Side-chain edits to a nanobody against a Variovorax NIPSNAP protein

The target is a NIPSNAP protein from Variovorax, or possibly one domain of it.

Target sequence: MSSKHLFIEQWTPRPAWIARTPAERRAFADAVLGAIEAMKAGGIRTLGWGAADRGVDHADPAAAFWAVWEMDSAEAVAGFRQGVEASGWYTLFEQHNTTGVAQTPAQVLELLAGLPS

Starting nanobody: EVQLVESGGGLVQPGGSLRLSCAASGFTLSGDYLIGWVRRAPGKGEELVAYIIPSQRLTDYADSVKGRFTISADISKNTAYLQMNSLRVEDTAVYYCAKYTSVGFSQEIHWGQGTLVTVSS

Backbone model:
């Protein structure tokens, strides 16, 4: 079976997004919603989206919004990355990504415990 | 009536600093409003270099000024600021404060009069 991947996006709107009209923003948002639906057939699913709670301890000041995705394979991750780039998303949003094969807490803690001293 | 009055422009040498002020009246910065700084240089188009939504504590910058410029707001003085550090000759422009408001499917922008920043040896 292919390993599941998680993909975490965090972003802040760039001035380029602010310079768009509300109608232009809405059109882009509708295109994104359509793409999200289409991506399900490729093994790409959203787990959640949100506005960041910027008052939380250790908040990332550069992250105003977040999204978490699940992908069924490395190929799905690659397709997702390419699609987001092609959509022009990064010209409108300043974003930081984190992704990897989903592991258990025990597996990750073993990696941490085994780091060189 | 919405009014925005800029101040703090002037002549400065490369590497220098200036702080621009935008005194707002006719609305409060504590509201859900976006304040931006737009610059216009000779022979160039307009560039939104920074924005702030004070109620949401949200700011961002154009790549051309990131790390050098800082936008902030003082709600008690109803004034927004643009701190400009490490100024370069290419930062020379008239800088405008602007209030952005969405009205239905339209965007309404109120402009200040502008303040000239000249970066020159």
């Amino acid at each position: 079976m292919s390993s599941k991947h998680l993909f975490i996006e965090q972003w802040t709107p760039r001035p380029a997004w602010i310079a768009r009209t509300p109608a232009e923003r809405r059109a882009f948002a509708d295109a994104v919603l359509g793409a999200i639906e289409a991506m399900k057939a490729g093994g790409i699913r959203t787990l959640g989206w949100g506005a960041a709670d910027r008052g939380v301890d250790h908040a990332d000041p550069a992250a105003a919004f977040w999204a978490v995705w699940e992908m069924d394979s490395a190929e799905a991750v690659a397709g997702f990355r390419q699609g987001v780039e092609a959509s022009g998303w990064y010209t409108l949003f300043e974003q930081h990504n984190t992704t990897g094969v989903a592991q258990t807490p025990a597996q990750v803690l073993e990696l941490l415990a085994g780091l060189p001293s | 009536e919405v009014q925005l009055v800029e101040s703090g422009g002037g002549l400065v040498q490369p590497g220098g600093s200036l702080r621009l002020s935008c005194a707002a009246s006719g609305f409060t910065l504590s509201g859900d409003y976006l304040i931006g700084w737009v610059r216009r240089a000779p022979g160039k188009g307009e560039e939104l270099v920074a924005y702030i939504i004070p109620s949401q504590r949200l700011t961002d910058y154009a790549d051309s000024v990131k790390g050098r410029f800082t936008i902030s707001a003082d709600i008690s003085k109803n004034t927004a600021y643009l701190q400009m550090n490490s100024l370069r000759v290419e930062d020379t422009a008239v800088y405008y404060c602007a209030k952005y408001t969405s009205v239905g499917f339209s965007q309404e922008i109120h402009w200040g009069q502008g303040t000239l920043v000249t970066v020159s040896s």

The site runs along the partly helical stretch from target Thr12 to Arg26, with target Arg54, Ala64 and Glu94 nearby. Numbering is sequential along each chain, and every edited residue is the binder's. All structures and changes in binding here are computed, and none has been checked by experiment. Each variant is made from and compared with the template, the best design so far.

1. Q: Serine 102 in CDR3 just brushes target Pro22. Does changing serine 102 to aspartate give a poorer binder than the template? A: No, a better one is predicted, and it becomes the template. Asp102 rests against target Pro22 and forms a salt bridge with target Arg25, a charge pairing that probably explains the gain. Binder Phe105 and Gln107 also gain hydrogen bonds to the target backbone.

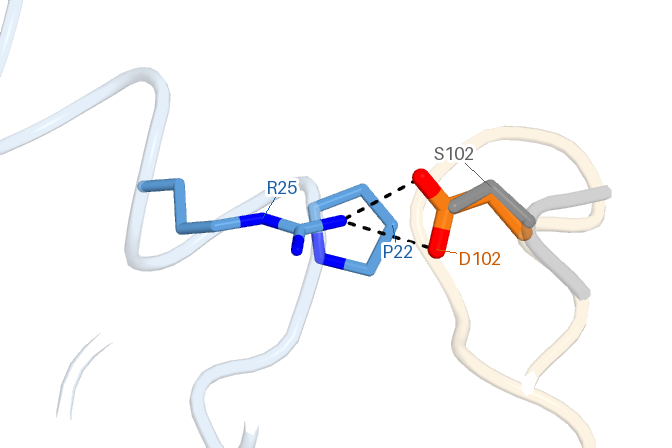
Serine 102 (old side chain, gray) to aspartate (new, orange), with target Pro22 and Arg25 (blue). Each close-up shows one of several predicted models, with close polar atoms joined by dashes; only those that persist from model to model count as bonds in the text.

2. Q: Tyrosine 51 in CDR2 lies against target Pro13, Pro15 and Ile18 and hydrogen-bonds to the Pro13 backbone. Is binding gained or reduced with tyrosine 51 to phenylalanine? A: Predicted binding is greatly reduced, and no reliable bound structure emerges. Phenylalanine lacks only the hydroxyl, which suggests that the hydrogen bond is an anchor.

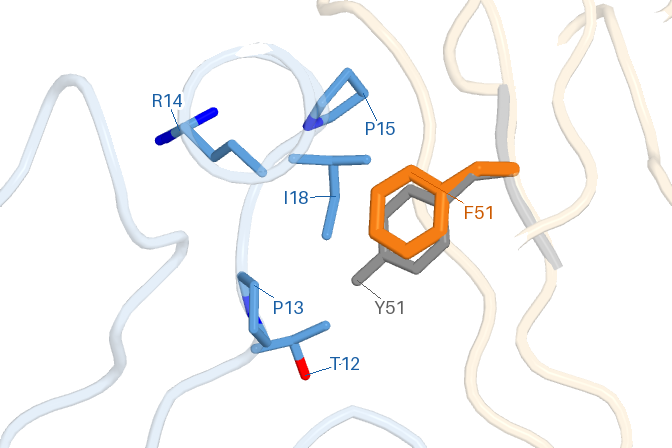
Tyrosine 51 to phenylalanine, overlaid on the template's pose, with target Pro13, Pro15 and Ile18.

3. Q: Tyrosine 33 in CDR1 has no lasting contact, glutamine 56 in CDR2 grazes target Arg54, and phenylalanine 105 in CDR3 shares a backbone hydrogen bond with target Ala23. How does a variant fare with tyrosine 33 to histidine, glutamine 56 to alanine and phenylalanine 105 to aspartate? A: It is predicted to fare better, and all three edits are kept. His33 and Ala56 make no persistent contact, while Asp105 touches target Ala23 and forms a salt bridge with target Arg26. Binder Leu58 also meets target Pro13. The added charge may help, but no single edit can be credited.

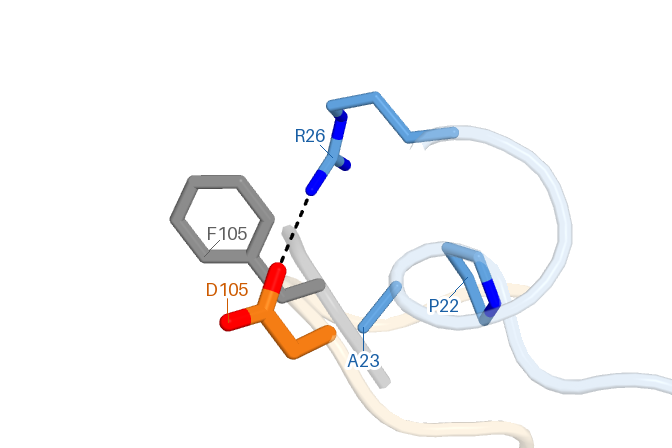
Phenylalanine 105 to aspartate, with target Pro22, Ala23 and Arg26.

4. Q: Leucine 34 in CDR1 sits against target Ile18. Does leucine 34 to alanine send binding up, send it down or leave it flat? A: Up, by prediction, so Ala34 joins the template. It hardly reaches target Ile18, but binder Asp60 now meets target Arg14 and binder Gln107 meets target Thr21, while binder Leu58 leaves target Pro13. A smaller side chain may let the surrounding interface settle better.

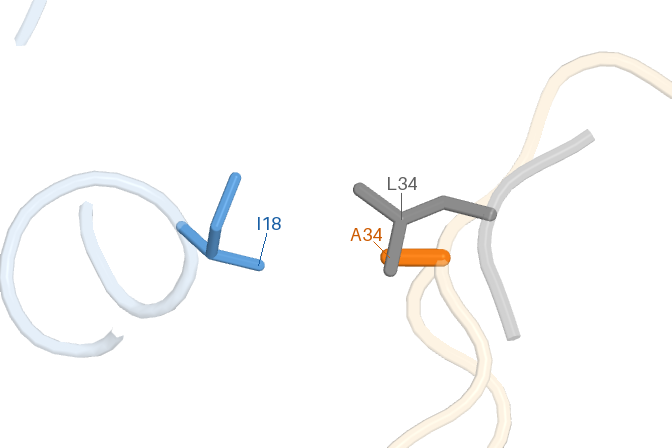
Leucine 34 to alanine, with target Ile18.

5. Q: Tyrosine 100 in CDR3 only skims target Ile18 and Ala19. Is tyrosine 100 to serine a good or bad idea for binding? A: A bad one, since predicted binding drops steeply and the nanobody cannot be placed reliably. Such light contacts do not explain the loss, though the ring may support the shape of CDR3.

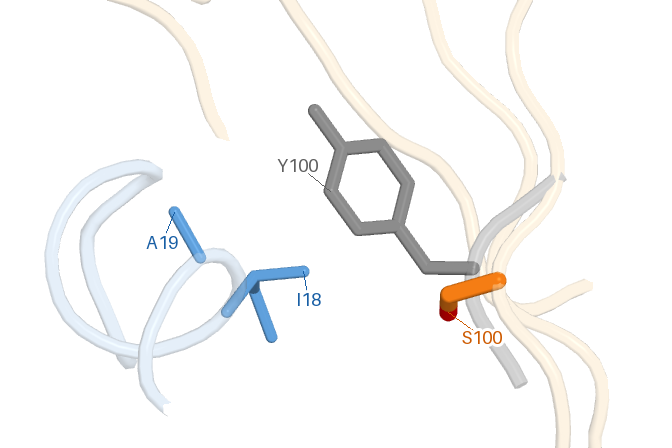
Tyrosine 100 to serine, overlaid on the template's pose, with target Ile18 and Ala19.

6. Q: Tyrosine 51 hydrogen-bonds to target Pro13, tyrosine 100 skims target Ile18, and aspartate 102 pairs with target Arg25. Is binding tighter with tyrosine 51 to phenylalanine, tyrosine 100 to arginine and aspartate 102 to alanine? A: No, it is computed to be far weaker, without a dependable bound structure. Phe51 was very costly alone and could suffice to explain this.

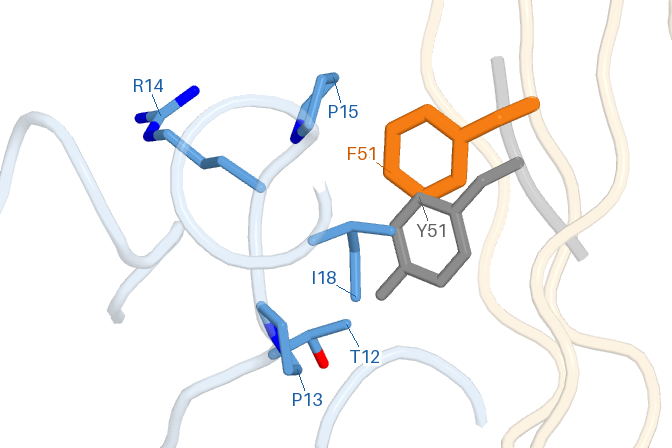
Tyrosine 51 to phenylalanine, with target Pro13, Pro15 and Ile18.

7. Q: Aspartate 105 bonds to the backbone of target Ala23 and pairs with target Arg26. Does aspartate 105 to methionine give a poorer binder? A: No, a roughly equivalent one is predicted, and the template stands. Met105 keeps the backbone bond and lies against both target residues. Either the salt bridge adds little or the packing makes up for it.

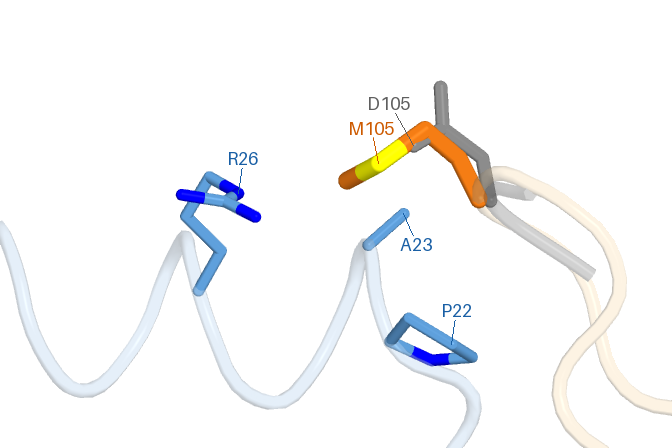
Aspartate 105 to methionine, with target Pro22, Ala23 and Arg26.

8. Q: Aspartate 102 rests on target Pro22 and pairs with target Arg25. Is binding gained or reduced with aspartate 102 to tyrosine? A: Sharply reduced, in the prediction. Tyr102 contacts both residues and hydrogen-bonds to the arginine, but the salt bridge is gone and binder Asp60 loses its packing with target Arg14. A bulky neutral ring seems a poor substitute for a compact negative charge.

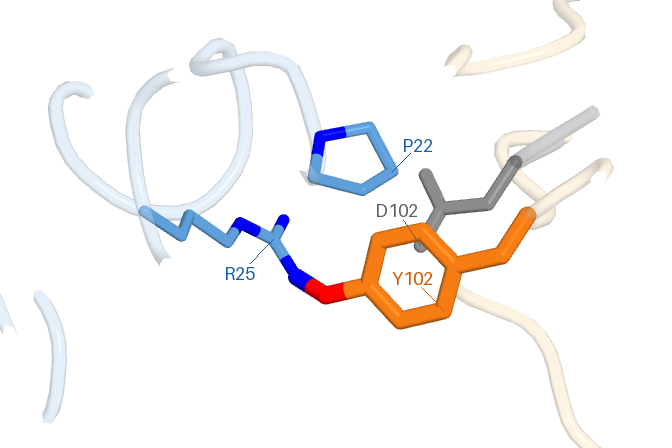
Aspartate 102 to tyrosine, with target Pro22 and Arg25.

9. Q: Glutamine 107 in CDR3 hydrogen-bonds to the target backbone at Ile18 and Arg20 and leans on target Thr21. How does glutamine 107 to valine fare? A: It is predicted to fare worse. Val107 merely grazes target Thr21 and Pro22, and binder Asp105 loses its backbone bond to target Ala23. Valine's short, nonpolar side chain cannot replace the amide's hydrogen bonds, which is the likely cause.

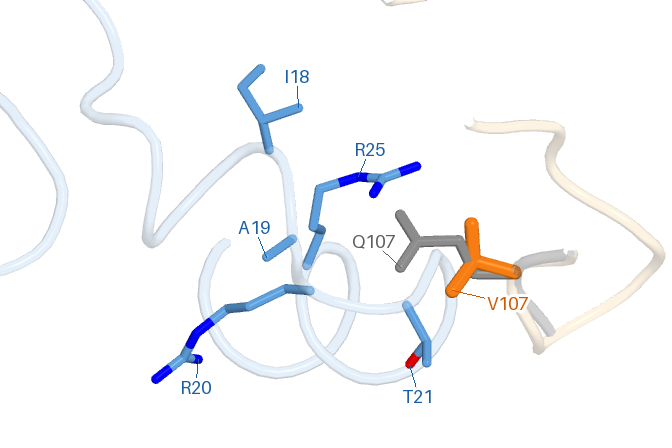
Glutamine 107 to valine, with target Ile18, Arg20 and Thr21.

10. Q: Tyrosine 51 bonds to target Pro13, glycine 104 in CDR3 brushes target Pro22, and aspartate 105 pairs with target Arg26. Is binding up, down or flat with tyrosine 51 to tryptophan, glycine 104 to serine and aspartate 105 to glutamate? A: Predicted binding is far down, and the binding geometry is uncertain. Losing the tyrosine hydroxyl is a plausible cause, though this variant does not separate the edits.

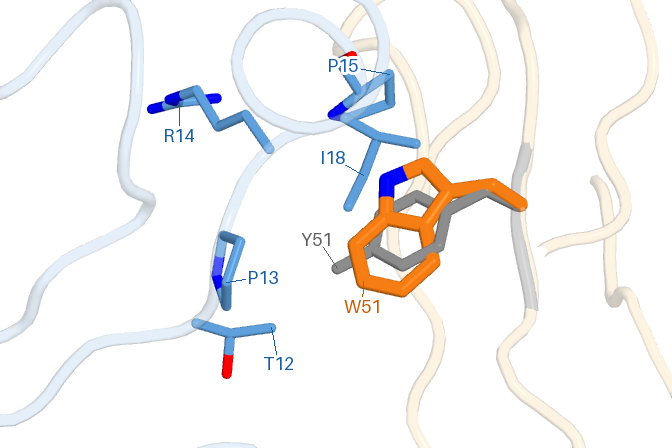
Tyrosine 51 to tryptophan, overlaid on the template's pose, with target Pro13, Pro15 and Ile18.

11. Q: Alanine 34 hardly reaches target Ile18. Is alanine 34 to methionine a good or bad idea? A: A bad one, as modelled binding drops. Met34 presses against target Ile18 as leucine did, and both rank below alanine. This position appears to favor small size over extra contact.

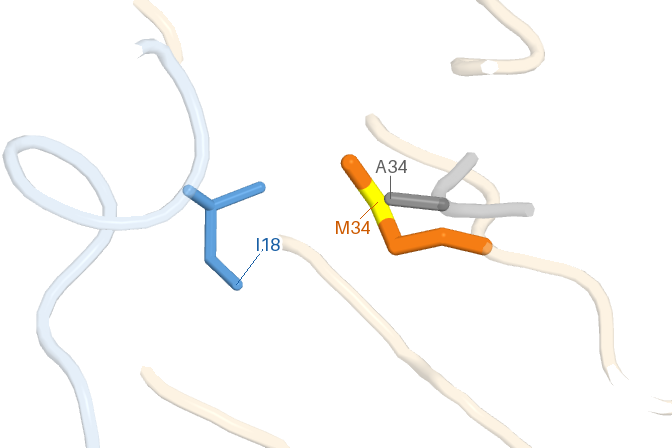
Alanine 34 to methionine, with target Ile18.

12. Q: Leucine 58 in CDR2 grazes target Arg54 and Ala64, aspartate 102 pairs with target Arg25, and serine 106 in CDR3 brushes target Thr21 and Pro22. Is binding tighter with leucine 58 to valine, aspartate 102 to glycine and serine 106 to tyrosine? A: No, it is expected to be much weaker, and no trustworthy complex emerges. Removing the charge at 102 may contribute, but its share is unknown.

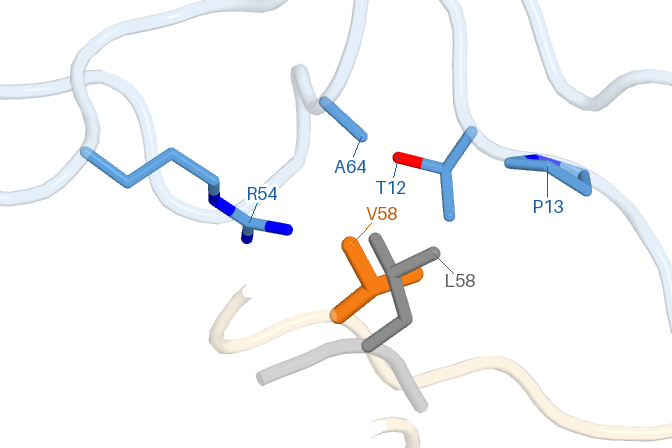
Leucine 58 to valine, with target Thr12, Pro13, Arg54 and Ala64.

13. Q: Aspartate 105 contacts target Ala23 and Arg26. Does aspartate 105 to glutamate give a poorer binder? A: No, predicted binding is about equal, and aspartate stays. Glu105 retains only the backbone bond to target Ala23, suggesting that the salt bridge here is dispensable.

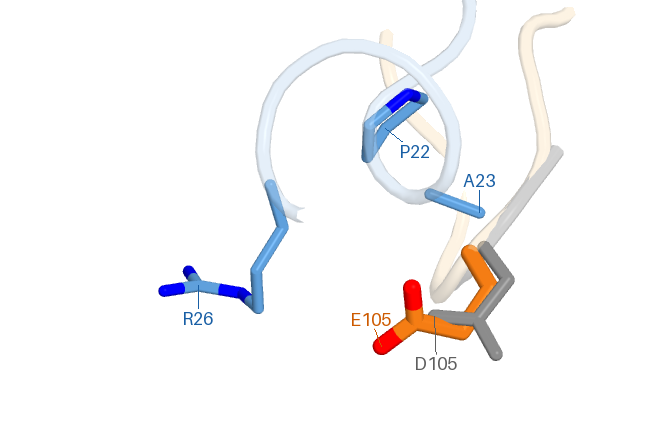
Aspartate 105 to glutamate, with target Pro22, Ala23 and Arg26.

14. Q: Tyrosine 100 lightly touches target Ile18 and Ala19. Is binding gained or reduced with tyrosine 100 to methionine? A: Computed binding is reduced. Met100 sits against target Ile18, but binder Gln107 loses its bond to target Arg20 and its packing with target Thr21. Tyrosine may hold the loop in position, a role methionine would fill better than serine.

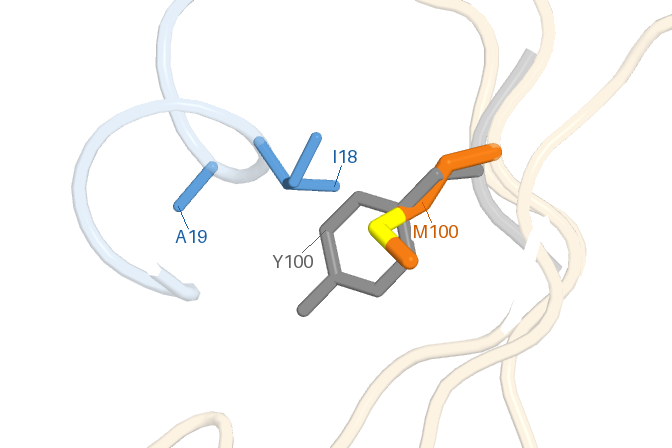
Tyrosine 100 to methionine, with target Ile18 and Ala19.

15. Q: Serine 106 brushes target Thr21 and Pro22. How does serine 106 to tyrosine fare? A: About equally, by prediction, so serine stays. Tyr106 makes the same faint contacts, so there seems to be room for a ring but little to gain from it.

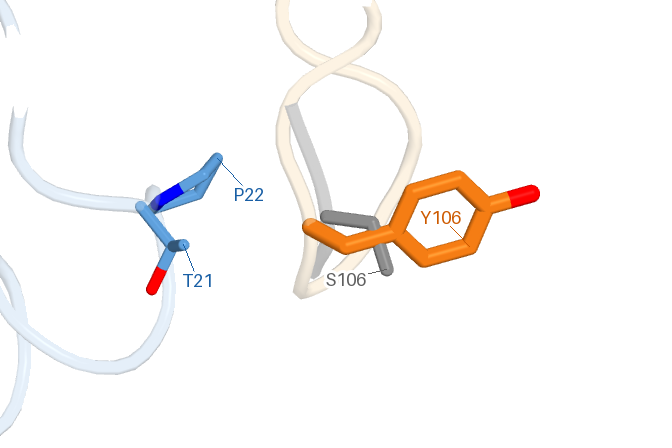
Serine 106 to tyrosine, with target Thr21 and Pro22.

16. Q: Alanine 34 and tyrosine 100 skim target Ile18, and threonine 59 in CDR2 grazes target Thr12. Is binding up, down or flat with alanine 34 to glutamine, threonine 59 to asparagine and tyrosine 100 to tryptophan? A: Far down, as modelled. Gln34 brushes target Ile18 and Arg25, Asn59 still grazes target Thr12, and Trp100 has no lasting contact. Binder Asp60 loses its packing with target Arg14. Extra bulk at 34 or 100 could be responsible, but neither is isolated.

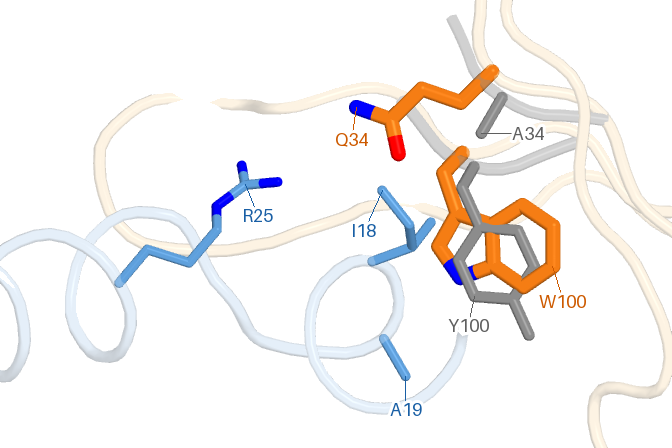
Alanine 34 to glutamine and tyrosine 100 to tryptophan, with target Ile18, Ala19 and Arg25.

17. Q: Tyrosine 51 bonds to target Pro13, tyrosine 100 skims target Ile18, and aspartate 105 pairs with target Arg26. Is it a good or bad idea to change tyrosine 51 to proline, tyrosine 100 to glutamate and aspartate 105 to glycine? A: A bad one, with a large predicted drop and no reliable placement on the target. Both tyrosines are sensitive to single edits, so their joint loss is the likely reason.

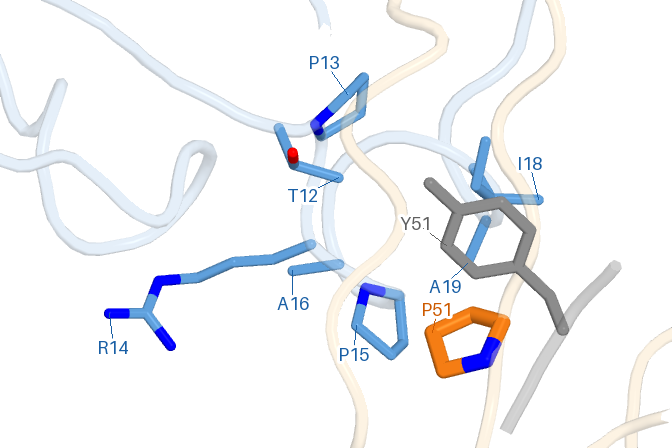
Tyrosine 51 to proline, overlaid on the template's pose, with target Pro13, Pro15 and Ile18.

18. Q: Serine 106 just reaches target Thr21 and Pro22. Is binding tighter with serine 106 to asparagine? A: No, it is predicted to be about as tight, and the template is unchanged. Asn106 touches the same residues lightly, again suggesting a tolerant position.

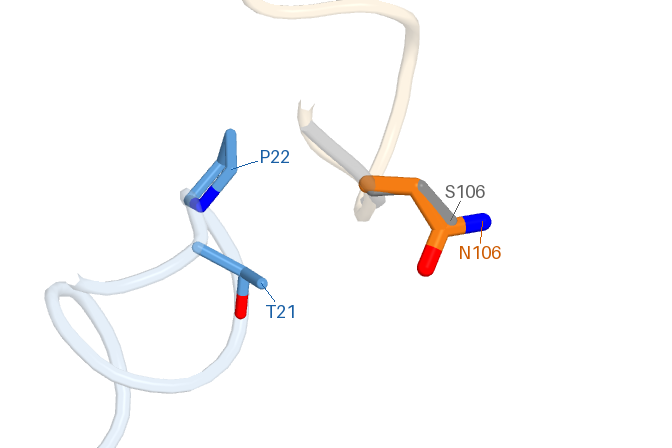
Serine 106 to asparagine, with target Thr21 and Pro22.

19. Q: Tyrosine 51 bonds to target Pro13, the backbone of arginine 57 in CDR2 bonds to target Arg54, and glycine 104 brushes target Pro22. Do tyrosine 51 to tryptophan, arginine 57 to glutamate and glycine 104 to leucine give a poorer binder? A: Yes, a far poorer one is predicted, with no dependable bound structure. Losing Tyr51 may suffice, although replacing a flexible glycine could also strain CDR3.

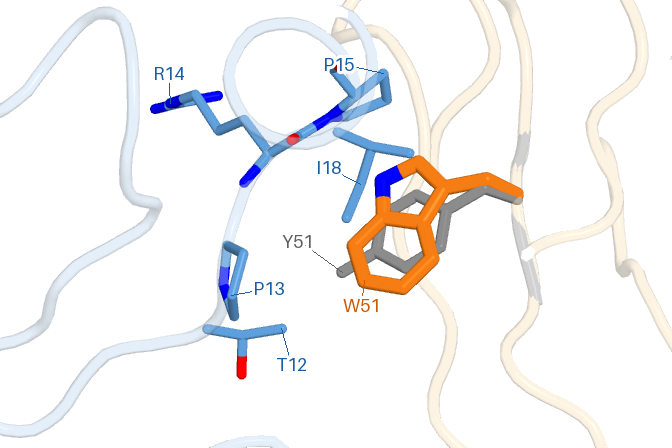
Tyrosine 51 to tryptophan, overlaid on the template's pose, with target Pro13, Pro15 and Ile18.

The best design is variant 4, which carries His33, Ala34, Ala56, Asp102 and Asp105. It is predicted to bind far better than the starting nanobody, and its interface is modelled with confidence.

Final sequence: EVQLVESGGGLVQPGGSLRLSCAASGFTLSGDHAIGWVRRAPGKGEELVAYIIPSARLTDYADSVKGRFTISADISKNTAYLQMNSLRVEDTAVYYCAKYTDVGDSQEIHWGQGTLVTVSS

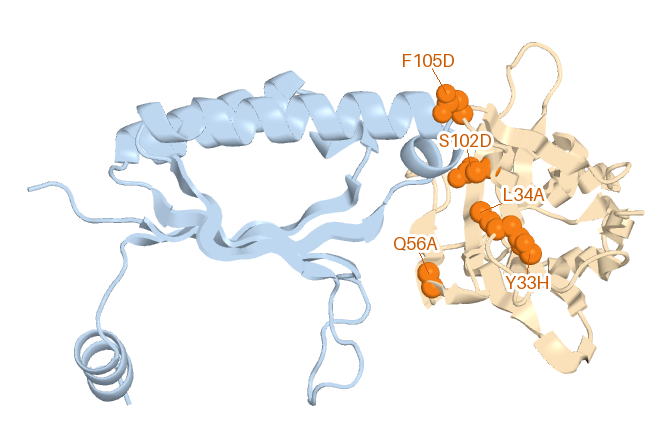
The final complex, with the target pale blue, the binder pale orange and side chains that differ from the start as orange spheres.

The predictions favor tyrosine at binder position 51, with its ring against target Pro13, Pro15 and Ile18 and its hydroxyl bonded to the backbone. They also favor aspartate at 102 opposite target Arg25, glutamine at 107 to bond to the target backbone, a small residue at 34, and tyrosine at 100 despite its light contacts. In the modelled framework, binder Leu48 covers target Pro15 and Ile18, and binder Asp63 and Lys66 pair with target Arg14 and Glu94 respectively, though no variant tests them.

Binder position 105 accepts aspartate, glutamate or methionine, each keeping the backbone bond to target Ala23, and 106 accepts serine, asparagine or tyrosine. The predictions argue against replacing Tyr51 or Tyr100, enlarging 34, trading the charge at 102 for a neutral ring, or putting a short nonpolar side chain at 107.